# Mutations in an antibody Fv against a nuclear transport factor 2 family protein

The binder covers a surface made of helices, strands and their connecting loops on a nuclear transport factor 2 family protein from Hydrogenophaga. This surface mixes charged side chains, small nonpolar patches and exposed backbone. All structures and binding effects described here are computed predictions, and none comes from a measurement.

Target sequence: MTPLEHARELIERFIRAVNNGDADAAQRCLTPDVQLVFPGPTRFQRVADFLALSGPRYQRVAYTYGAMELAQSHQGHTVVFAQGTVSGVFANDQAFDGVRYIDRFDIDNGLIASKEVWSDMADRMRRLGV

Starting antibody Fv: VH: QITLKESGPTLVKPTQTLTLTCTFSGFSLDFYYQGVSWIRQPPGKALEWLASIQRKDKKDYNPSLKSRLTVTKDTSKNQVVLTMTNMDPVDTATYYCARGVQFSPDYWGQGTLVTVSS VL: DIQMTQSPSSLSTSVGDRVTITCRASQDFLGGLAWYQQKPGKAPKLLIYDASNLESGVASRFSGSGSGTDFTFTISSLQPEDVATYFCQQALRKGLTFGQGTKLEIK

Predicted complex (target, then binder):
């Protein structure tokens, strides 16, 4: 497999575990010292902590990637930019779809060393009164 | 290693209540979005979703069967229990528990055939 | 009580042939249409998730495509071990829905 195909497989395995709430499986995709960075910024090293913070917001939520682009960092690390959308149902029963996001992943020895998120979610929540 | 297994009676008389237990390992219902679904399949027919249960006793039921279904959990034992009242011969089916509530169940138990007959 | 429409209901073809099964999903909520294989007496096995992603350990001759309400499952070259019933599945706002299945046989 090409480097991008390997990275895509890892990232999709990670996000599928997140979507299923399988925090342990998601954590196994990450380096021990990973940084998961969300808007705010809010930082986590544990997927379970992220899910506990974000979980009350949704009845259902799914993160889906489309295009992924391979890059190199300034120091030569493998980086993937993944564009995607978030869809689901907020806790107040309002449905939403097509919330745009982009993630930057840093890959180290076949594991995710960093994930940084930019998204329209805060704007969507404000517009809907959520 | 994720596993699920259904247990309970294989023969039930009409009007009786069916109680099935799903015992699972390798995952926890303490995480958000983790959950167990109950799905049945009458012989030769399509799969039918019955109920799902998640963290904080979030439960969802098939609307056409909701009055007959109760799902509960015991997270300390990694068990989910399905109760279905007023069984009828048309409820004869293989009953599955599976991991997954949001999208596509990925791990399934082997299933247990429940026959409803006089 | 929305049921997915799957076509054909049964199919008999030869080893090595290309197999195509279609599914019209109920009203769109989330992506994530899935395809399952079920052999007699066995639990369903997930093959394809989120329309086109191959489940780990699943042979590369299986593939999925489509979006919106129209989805396709393909076996590029039928093998004897692929005799089974295949069905699609989608998550709704609350609950899961399944196609009625396609029985695949070898001539």

Binder residues carry the prefix H: for the heavy chain or L: for the light chain, and residues without a prefix belong to the target. Numbering is sequential along each chain and follows no antibody scheme. Each variant is made from the current lead, the best design so far, and compared with it.

Variant 1. For binding to the target, tryptophan in place of H:Gln102 is predicted to be very harmful. In the starting design, this CDR-H3 glutamine hydrogen-bonds to the backbone of Asn19 and Val61, while its own backbone bonds to Arg60. With tryptophan, the binder has no reliable placement. A bulky indole probably cannot fit where the slender amide does or reproduce its bonds. The starting design remains the lead.

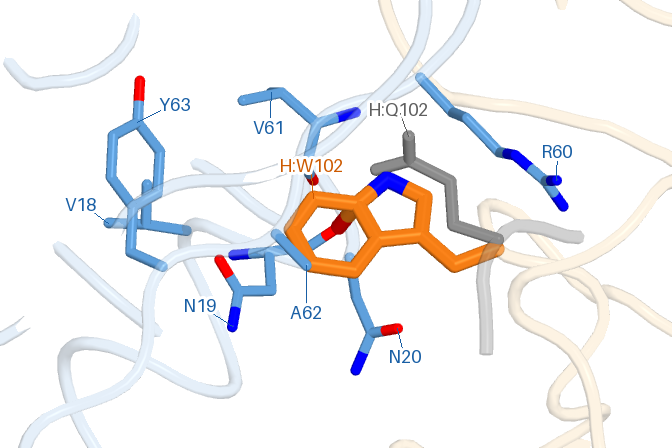
Tryptophan in place of H:Gln102, with the old side chain gray, the new one orange, and target residues including Asn19, Arg60 and Val61 blue. Throughout, dashed lines are the polar contacts of just the one model drawn; the text follows the consensus of the predictions, so the two can differ.

Variant 2. With lysine in place of H:Phe31, valine in place of L:Phe29 and isoleucine in place of L:Gly31, the interface is expected to become much stronger. In CDR-H1, phenylalanine's packing against Ala23, Asp24 and Ala48 gives way to a salt bridge from lysine to Asp22. In CDR-L1, valine loses the old contact with Gly88 and Val89, while isoleucine grazes Thr64 and Ser87. H:Tyr33, H:Gln34 and H:Val101 also begin to engage Asn20. A polar residue may suit the acidic patch better than phenylalanine, but the credit cannot be divided. All three mutations carry forward.

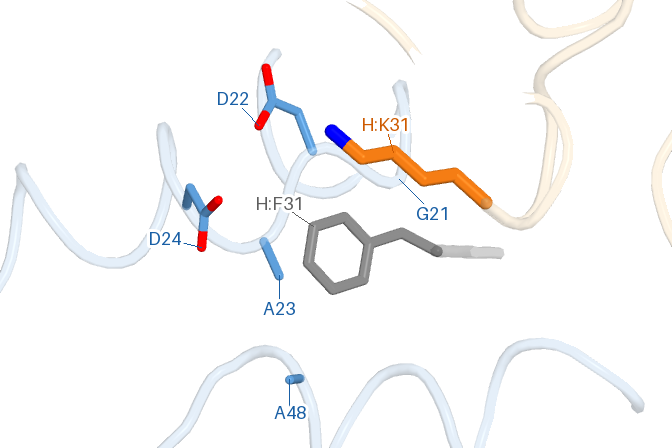
Lysine in place of H:Phe31, near target Asp22, Ala23, Asp24 and Ala48.

Variant 3. Methionine in place of L:Leu30, glutamate in place of L:Gly32 and leucine in place of L:Asp50, set against the current lead: the predicted advantage goes to the lead. Methionine extends leucine's contact with Asp97 to Ala95 and Phe96. The CDR-L2 aspartate's salt bridge to Arg60 disappears, and the new glutamate forms one instead. L:Leu92 also leaves Val89, and L:Arg93 loses its bond to the Asp93 backbone. The relocated salt bridge may be too little compensation, and the variant is dropped.

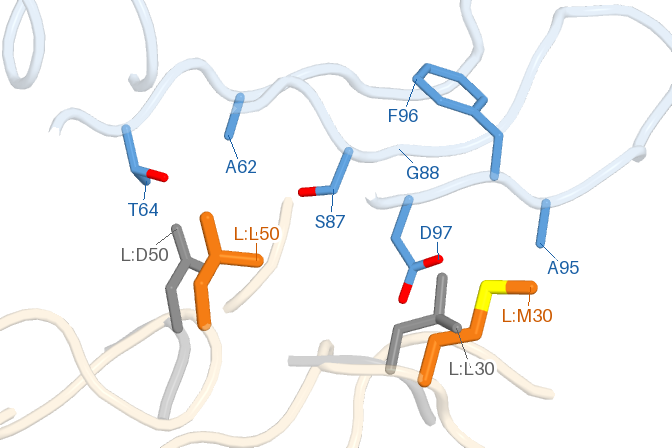
Methionine in place of L:Leu30 and leucine in place of L:Asp50, with target Thr64, Ser87, Ala95, Phe96 and Asp97.

Variant 4. Putting leucine in place of H:Tyr33, leucine in place of H:Gln102 and tryptophan in place of L:Tyr49 sends predicted binding far down. The binder shifts on the target. H:Leu33 meets Gly21, where tyrosine lay against Asn20 and Val61. Neither H:Leu102 nor the framework residue L:Trp49 holds a lasting contact, so glutamine's hydrogen bonds and the packing of L:Tyr49 against Arg16 are gone. Leucine's side chain cannot hydrogen-bond, a plausible cause at H:102, though any of the mutations could contribute. None is kept.

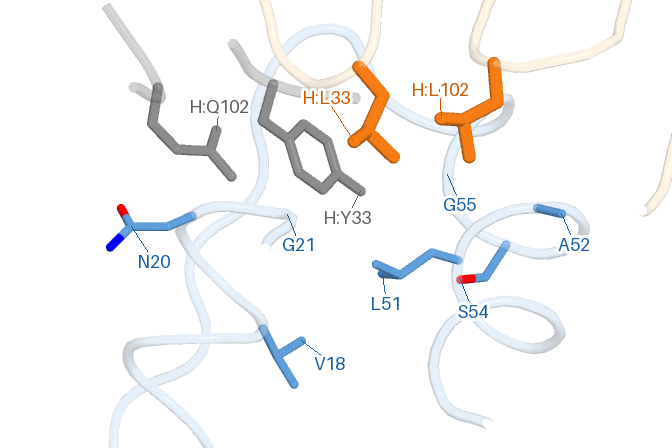
Leucine in place of both H:Tyr33 and H:Gln102, with target Asn20, Gly21, Leu51 and Gly55.

Variant 5. Binding with histidine in place of H:Tyr32, tyrosine in place of H:Phe103 and phenylalanine in place of L:Tyr49 is predicted to be far weaker. In the lead, H:Tyr32 rests on the helical residues Leu51, Gly55 and Pro56, H:Phe103 on Arg60, and L:Tyr49 on Arg16. Each swap keeps an aromatic ring, yet the variant yields no trustworthy complex, so contacts cannot identify the cause. The lead stands.

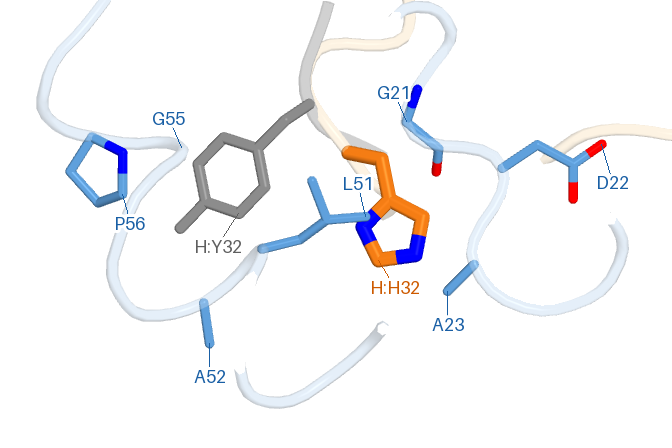
Histidine in place of H:Tyr32, overlaid on the earlier design's pose beside target Leu51, Gly55 and Pro56.

Variant 6. For binding to the target, serine in place of H:Tyr32 is computed to be severely harmful. This mutation alone leaves the binder's position uncertain. Because Gly55 has no side chain, a broad ring can lie close to the helix there, next to Leu51 and Pro56. Serine is probably too small and polar to cover this patch, and the histidine in variant 5 may share some of that shortcoming. Tyrosine stays.

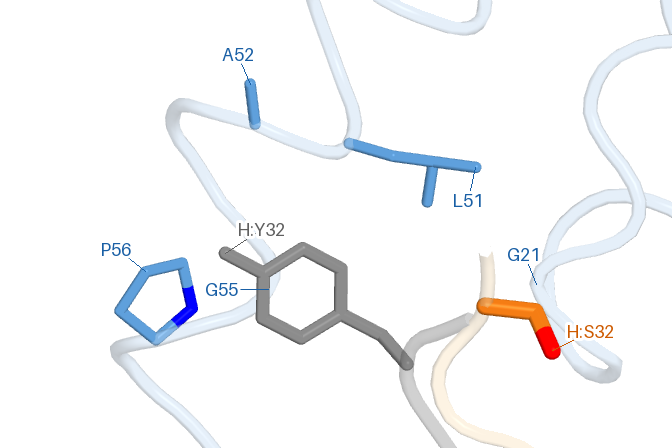
Serine in place of H:Tyr32, overlaid on the earlier design's pose beside target Leu51, Ala52, Gly55 and Pro56.

Variant 7. With serine in place of H:Lys31, threonine in place of H:Val101 and glutamate in place of L:Gly32, the interface is expected to become much weaker. In the lead, the lysine pairs with Asp22, the valine sits against Asn20 and the glycine brushes Arg60. The mutations remove a positive charge, make a packing group polar and add a side chain where there was none. No dependable binding arrangement emerges to show which matters, and all are discarded.

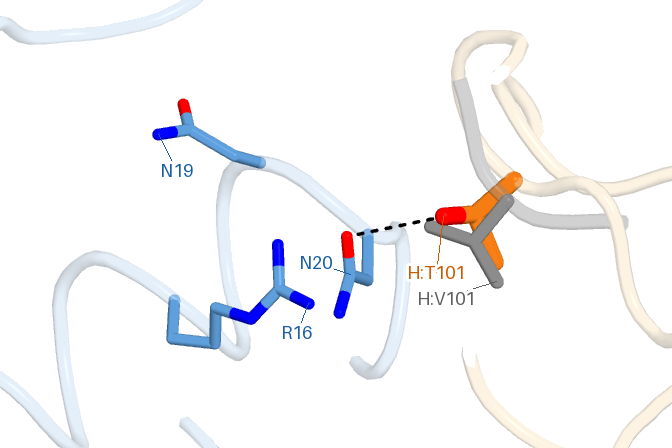
Threonine in place of H:Val101, near target Arg16, Asn19 and Asn20.

Variant 8. Isoleucine in place of H:Gln102, leucine in place of H:Phe103 and alanine in place of L:Tyr49, set against the current lead: a large predicted advantage to the lead. Leucine still touches Arg60, but isoleucine lies against Val89, without glutamine's bonds to Asn19 and Val61. Alanine does not hold Arg16, and the salt bridge from L:Glu55 to that arginine also goes. As in variant 4, a nonpolar residue at H:102 seems a poor substitute, although its effect is not isolated. The lead is unchanged.

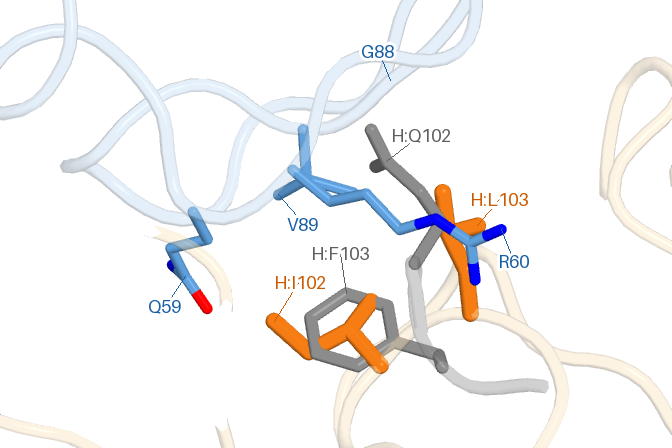
Isoleucine in place of H:Gln102 and leucine in place of H:Phe103, with the old binder overlaid on the new pose near target Arg60 and Val89.

Variant 9. Putting asparagine in place of H:Phe103, arginine in place of L:Glu55 and isoleucine in place of L:Leu92 brings modelled binding sharply down. In the lead, the phenylalanine leans on Arg60, the glutamate pairs with Arg16 and the leucine covers Val89. The variant cannot be placed with confidence. Reversing the charge beside Arg16 could turn attraction into repulsion, but lost packing may matter as much. These mutations are set aside.

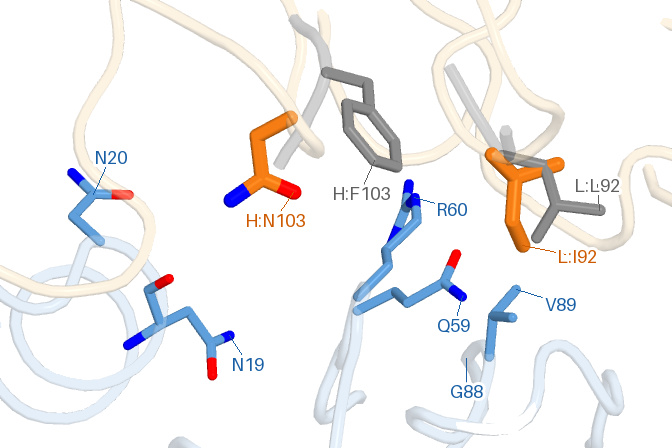
Isoleucine in place of L:Leu92 and asparagine in place of H:Phe103, overlaid on the earlier design's pose near target Arg60 and Val89.

Variant 10. Binding with tryptophan in place of L:Tyr49 is predicted to be stronger. Tyrosine lies against Arg16, whereas the larger ring reaches Thr64 on a strand. L:Ile31 gains contact with Asp97, L:Leu92 meets Ala95 and L:Asp50 hydrogen-bonds to Ser87, although H:Tyr33 leaves Asn20. The indole may seat the light chain better on the strands. The result also suggests that variant 4 suffers from its leucines or from the combination. This variant becomes the current lead.

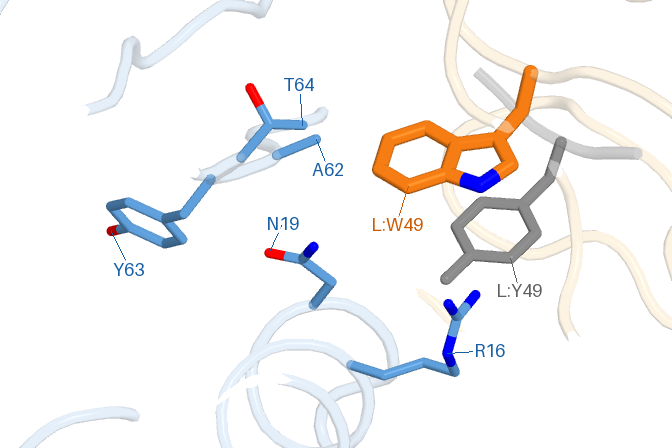
Tryptophan in place of L:Tyr49, near target Arg16, Asn19 and Thr64.

Variant 11. For binding to the target, phenylalanine in place of L:Leu30, glycine in place of L:Ser56 and threonine in place of L:Arg93 are together predicted to be very harmful. In the lead, the leucine fits against Ala95, Phe96 and Asp97, and the serine only skims Arg16. The CDR-L3 arginine holds Asp93 through a salt bridge and a bond to its backbone. The variant has no convincing docked position, so crowding by phenylalanine and loss of the charge pair are only possible explanations. The lead is retained.

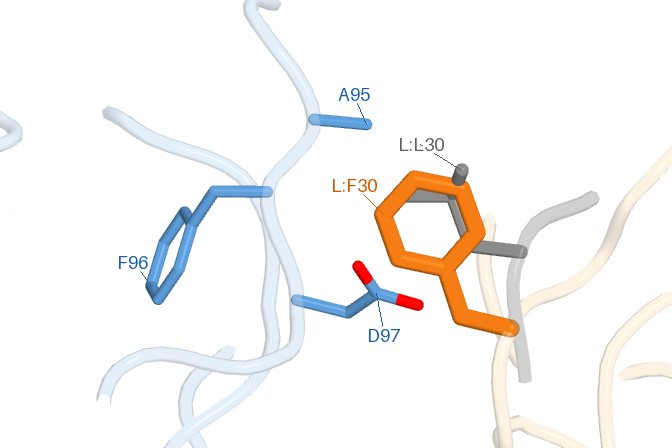
Phenylalanine in place of L:Leu30, beside target Ala95, Phe96 and Asp97.

Variant 12. With threonine in place of H:Ser104 and histidine in place of L:Gly95, the interface is expected to become neither clearly stronger nor weaker. These CDR-H3 and CDR-L3 positions make no persistent contact with the target before or after mutation, which probably explains the tolerance. H:Phe103 picks up Gln59 without evident benefit. Neither mutation is adopted.

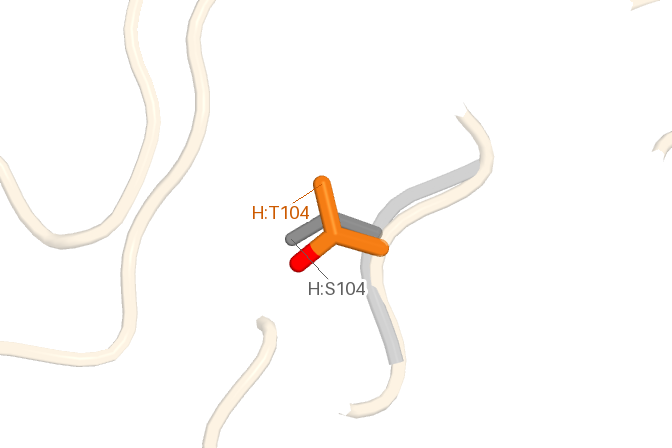
Threonine in place of H:Ser104, with no target residue close enough to be drawn.

Variant 13. Glutamate in place of H:Gln102, tyrosine in place of L:Trp49 and glutamine in place of L:Ser56, set against the current lead: the predicted advantage lies heavily with the lead. No reliable complex is obtained. The tyrosine undoes variant 10, removing the ring that reaches Thr64, while the replaced serine has only a glancing contact with Arg16. Glutamate has glutamine's shape, but it is charged and cannot donate hydrogen bonds to backbone carbonyls. That could be costly beside Asn19 and Val61, though it is not tested alone. The variant is dropped.

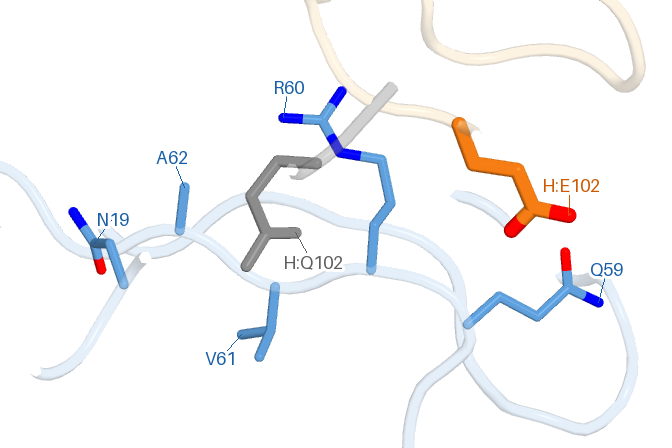
Glutamate in place of H:Gln102, overlaid on the earlier design's pose near target Asn19, Arg60 and Val61.

Variant 14. Putting isoleucine in place of H:Val101 and asparagine in place of H:Gln102 leaves predicted binding roughly flat. Isoleucine rests on Asn20 as valine does. Asparagine loses the bond to Asn19 but keeps the one to the Val61 backbone, and its own backbone bonds to Arg60. H:Lys31 also regains its salt bridge to Asp22. Taken with the other substitutions at H:102, this suggests that a neutral amide matters more than its exact length. The lead stays as it is.

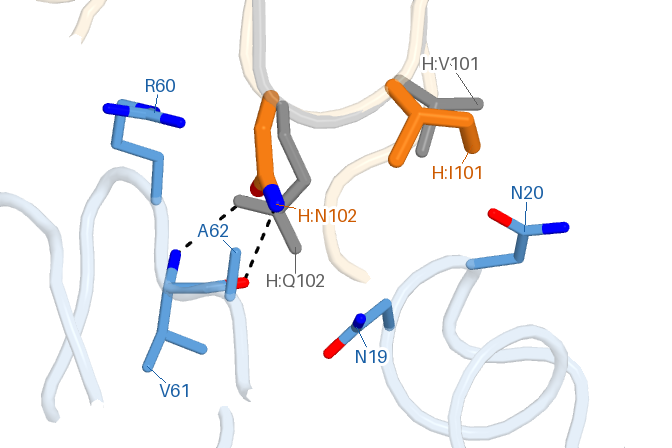
Asparagine in place of H:Gln102 and isoleucine in place of H:Val101, near target Asn19, Asn20, Arg60 and Val61.

Variant 15. Binding with asparagine in place of H:Lys31 and lysine in place of L:Ile31 is predicted to be stronger. In the current lead, H:Lys31 merely brushes Gly21 and Asp24, and asparagine likewise grazes Gly21. The new light-chain lysine gives up isoleucine's packing against Ser87 and Asp97. These direct contacts do not explain the gain. It may arise nearby, where H:Gln34 now hydrogen-bonds to Asp22 and the Gly21 backbone, and H:Arg99 forms a salt bridge with Asp22. Both mutations carry forward.

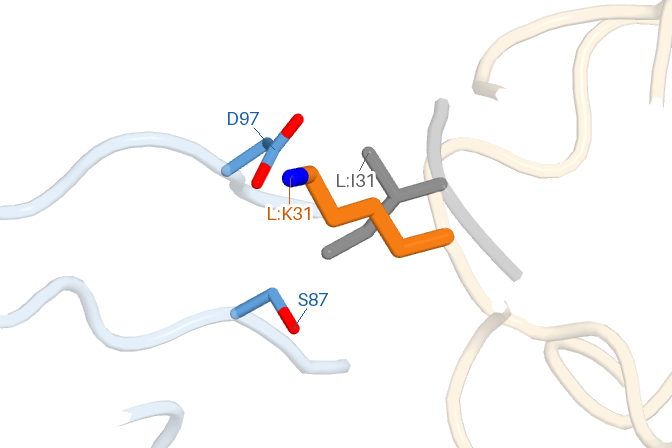
Lysine in place of L:Ile31, near target Ser87 and Asp97.

Variant 16. For binding to the target, asparagine in place of H:Tyr33 is computed to be very harmful. The CDR-H1 tyrosine presses against Asn20 and Val61, whereas asparagine makes only faint contact with Val61 and the stretch from Val18 to Gly21. H:Val101 also loses its packing against Asn20, and H:Gln102 its packing against Asn19. The large ring probably fills this space and supports CDR-H3, consistent with the poor showing of the leucine-bearing variant 4. Tyrosine is kept.

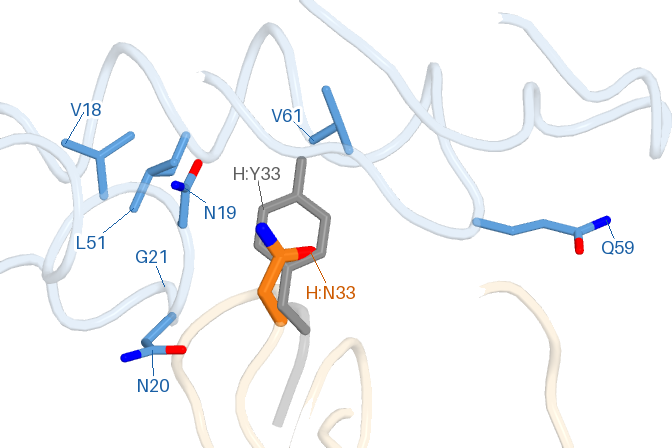
Asparagine in place of H:Tyr33, near target Val18, Asn19, Asn20, Gly21 and Val61.

The best design overall is variant 15, which is predicted to bind far better than the start. It has asparagine in place of H:Phe31, valine in place of L:Phe29, lysine in place of L:Gly31 and tryptophan in place of L:Tyr49, and its interface is modelled with confidence.

Final sequence: VH: QITLKESGPTLVKPTQTLTLTCTFSGFSLDNYYQGVSWIRQPPGKALEWLASIQRKDKKDYNPSLKSRLTVTKDTSKNQVVLTMTNMDPVDTATYYCARGVQFSPDYWGQGTLVTVSS VL: DIQMTQSPSSLSTSVGDRVTITCRASQDVLKGLAWYQQKPGKAPKLLIWDASNLESGVASRFSGSGSGTDFTFTISSLQPEDVATYFCQQALRKGLTFGQGTKLEIK

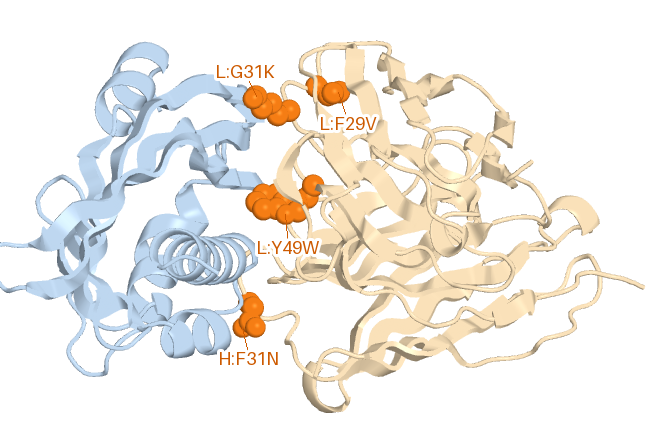
The whole final complex, with the target pale blue, the binder pale orange and the side chains that differ from the start as orange spheres.

Against this target, the predictions favor a neutral amide at H:102, where glutamine bonds to the backbone of Asn19 and Val61. They also favor large aromatic side chains in CDR-H1, with H:Tyr32 over Leu51, Gly55 and Pro56, and H:Tyr33 against Asn20 and Val61. At L:49 they prefer tryptophan to tyrosine, although its partner varies, being Thr64 in variant 10 and Arg16 in the final model. Single mutations support each of these choices.

The remaining preferences rest on combined mutations and modelled contacts, so they are less certain. The best design matches the target's charges, pairing H:Arg99 with Asp22, L:Asp50 with Arg60, L:Glu55 with Arg16 and L:Arg93 with Asp93, while H:Gln34 hydrogen-bonds along Asn20 to Asp22. Nonpolar packing comes from H:Val101 on Asn20, H:Phe103 on Arg60, L:Leu30 on Ala95 to Asp97, and L:Leu92 on Val89 and Ala95. Polar residues suit position 31 of both chains, and H:104 and L:95 appear tolerant. The predictions argue against shrinking either CDR-H1 tyrosine, against bulky, nonpolar or acidic residues at H:102 and, more tentatively, against breaking the charge pairs.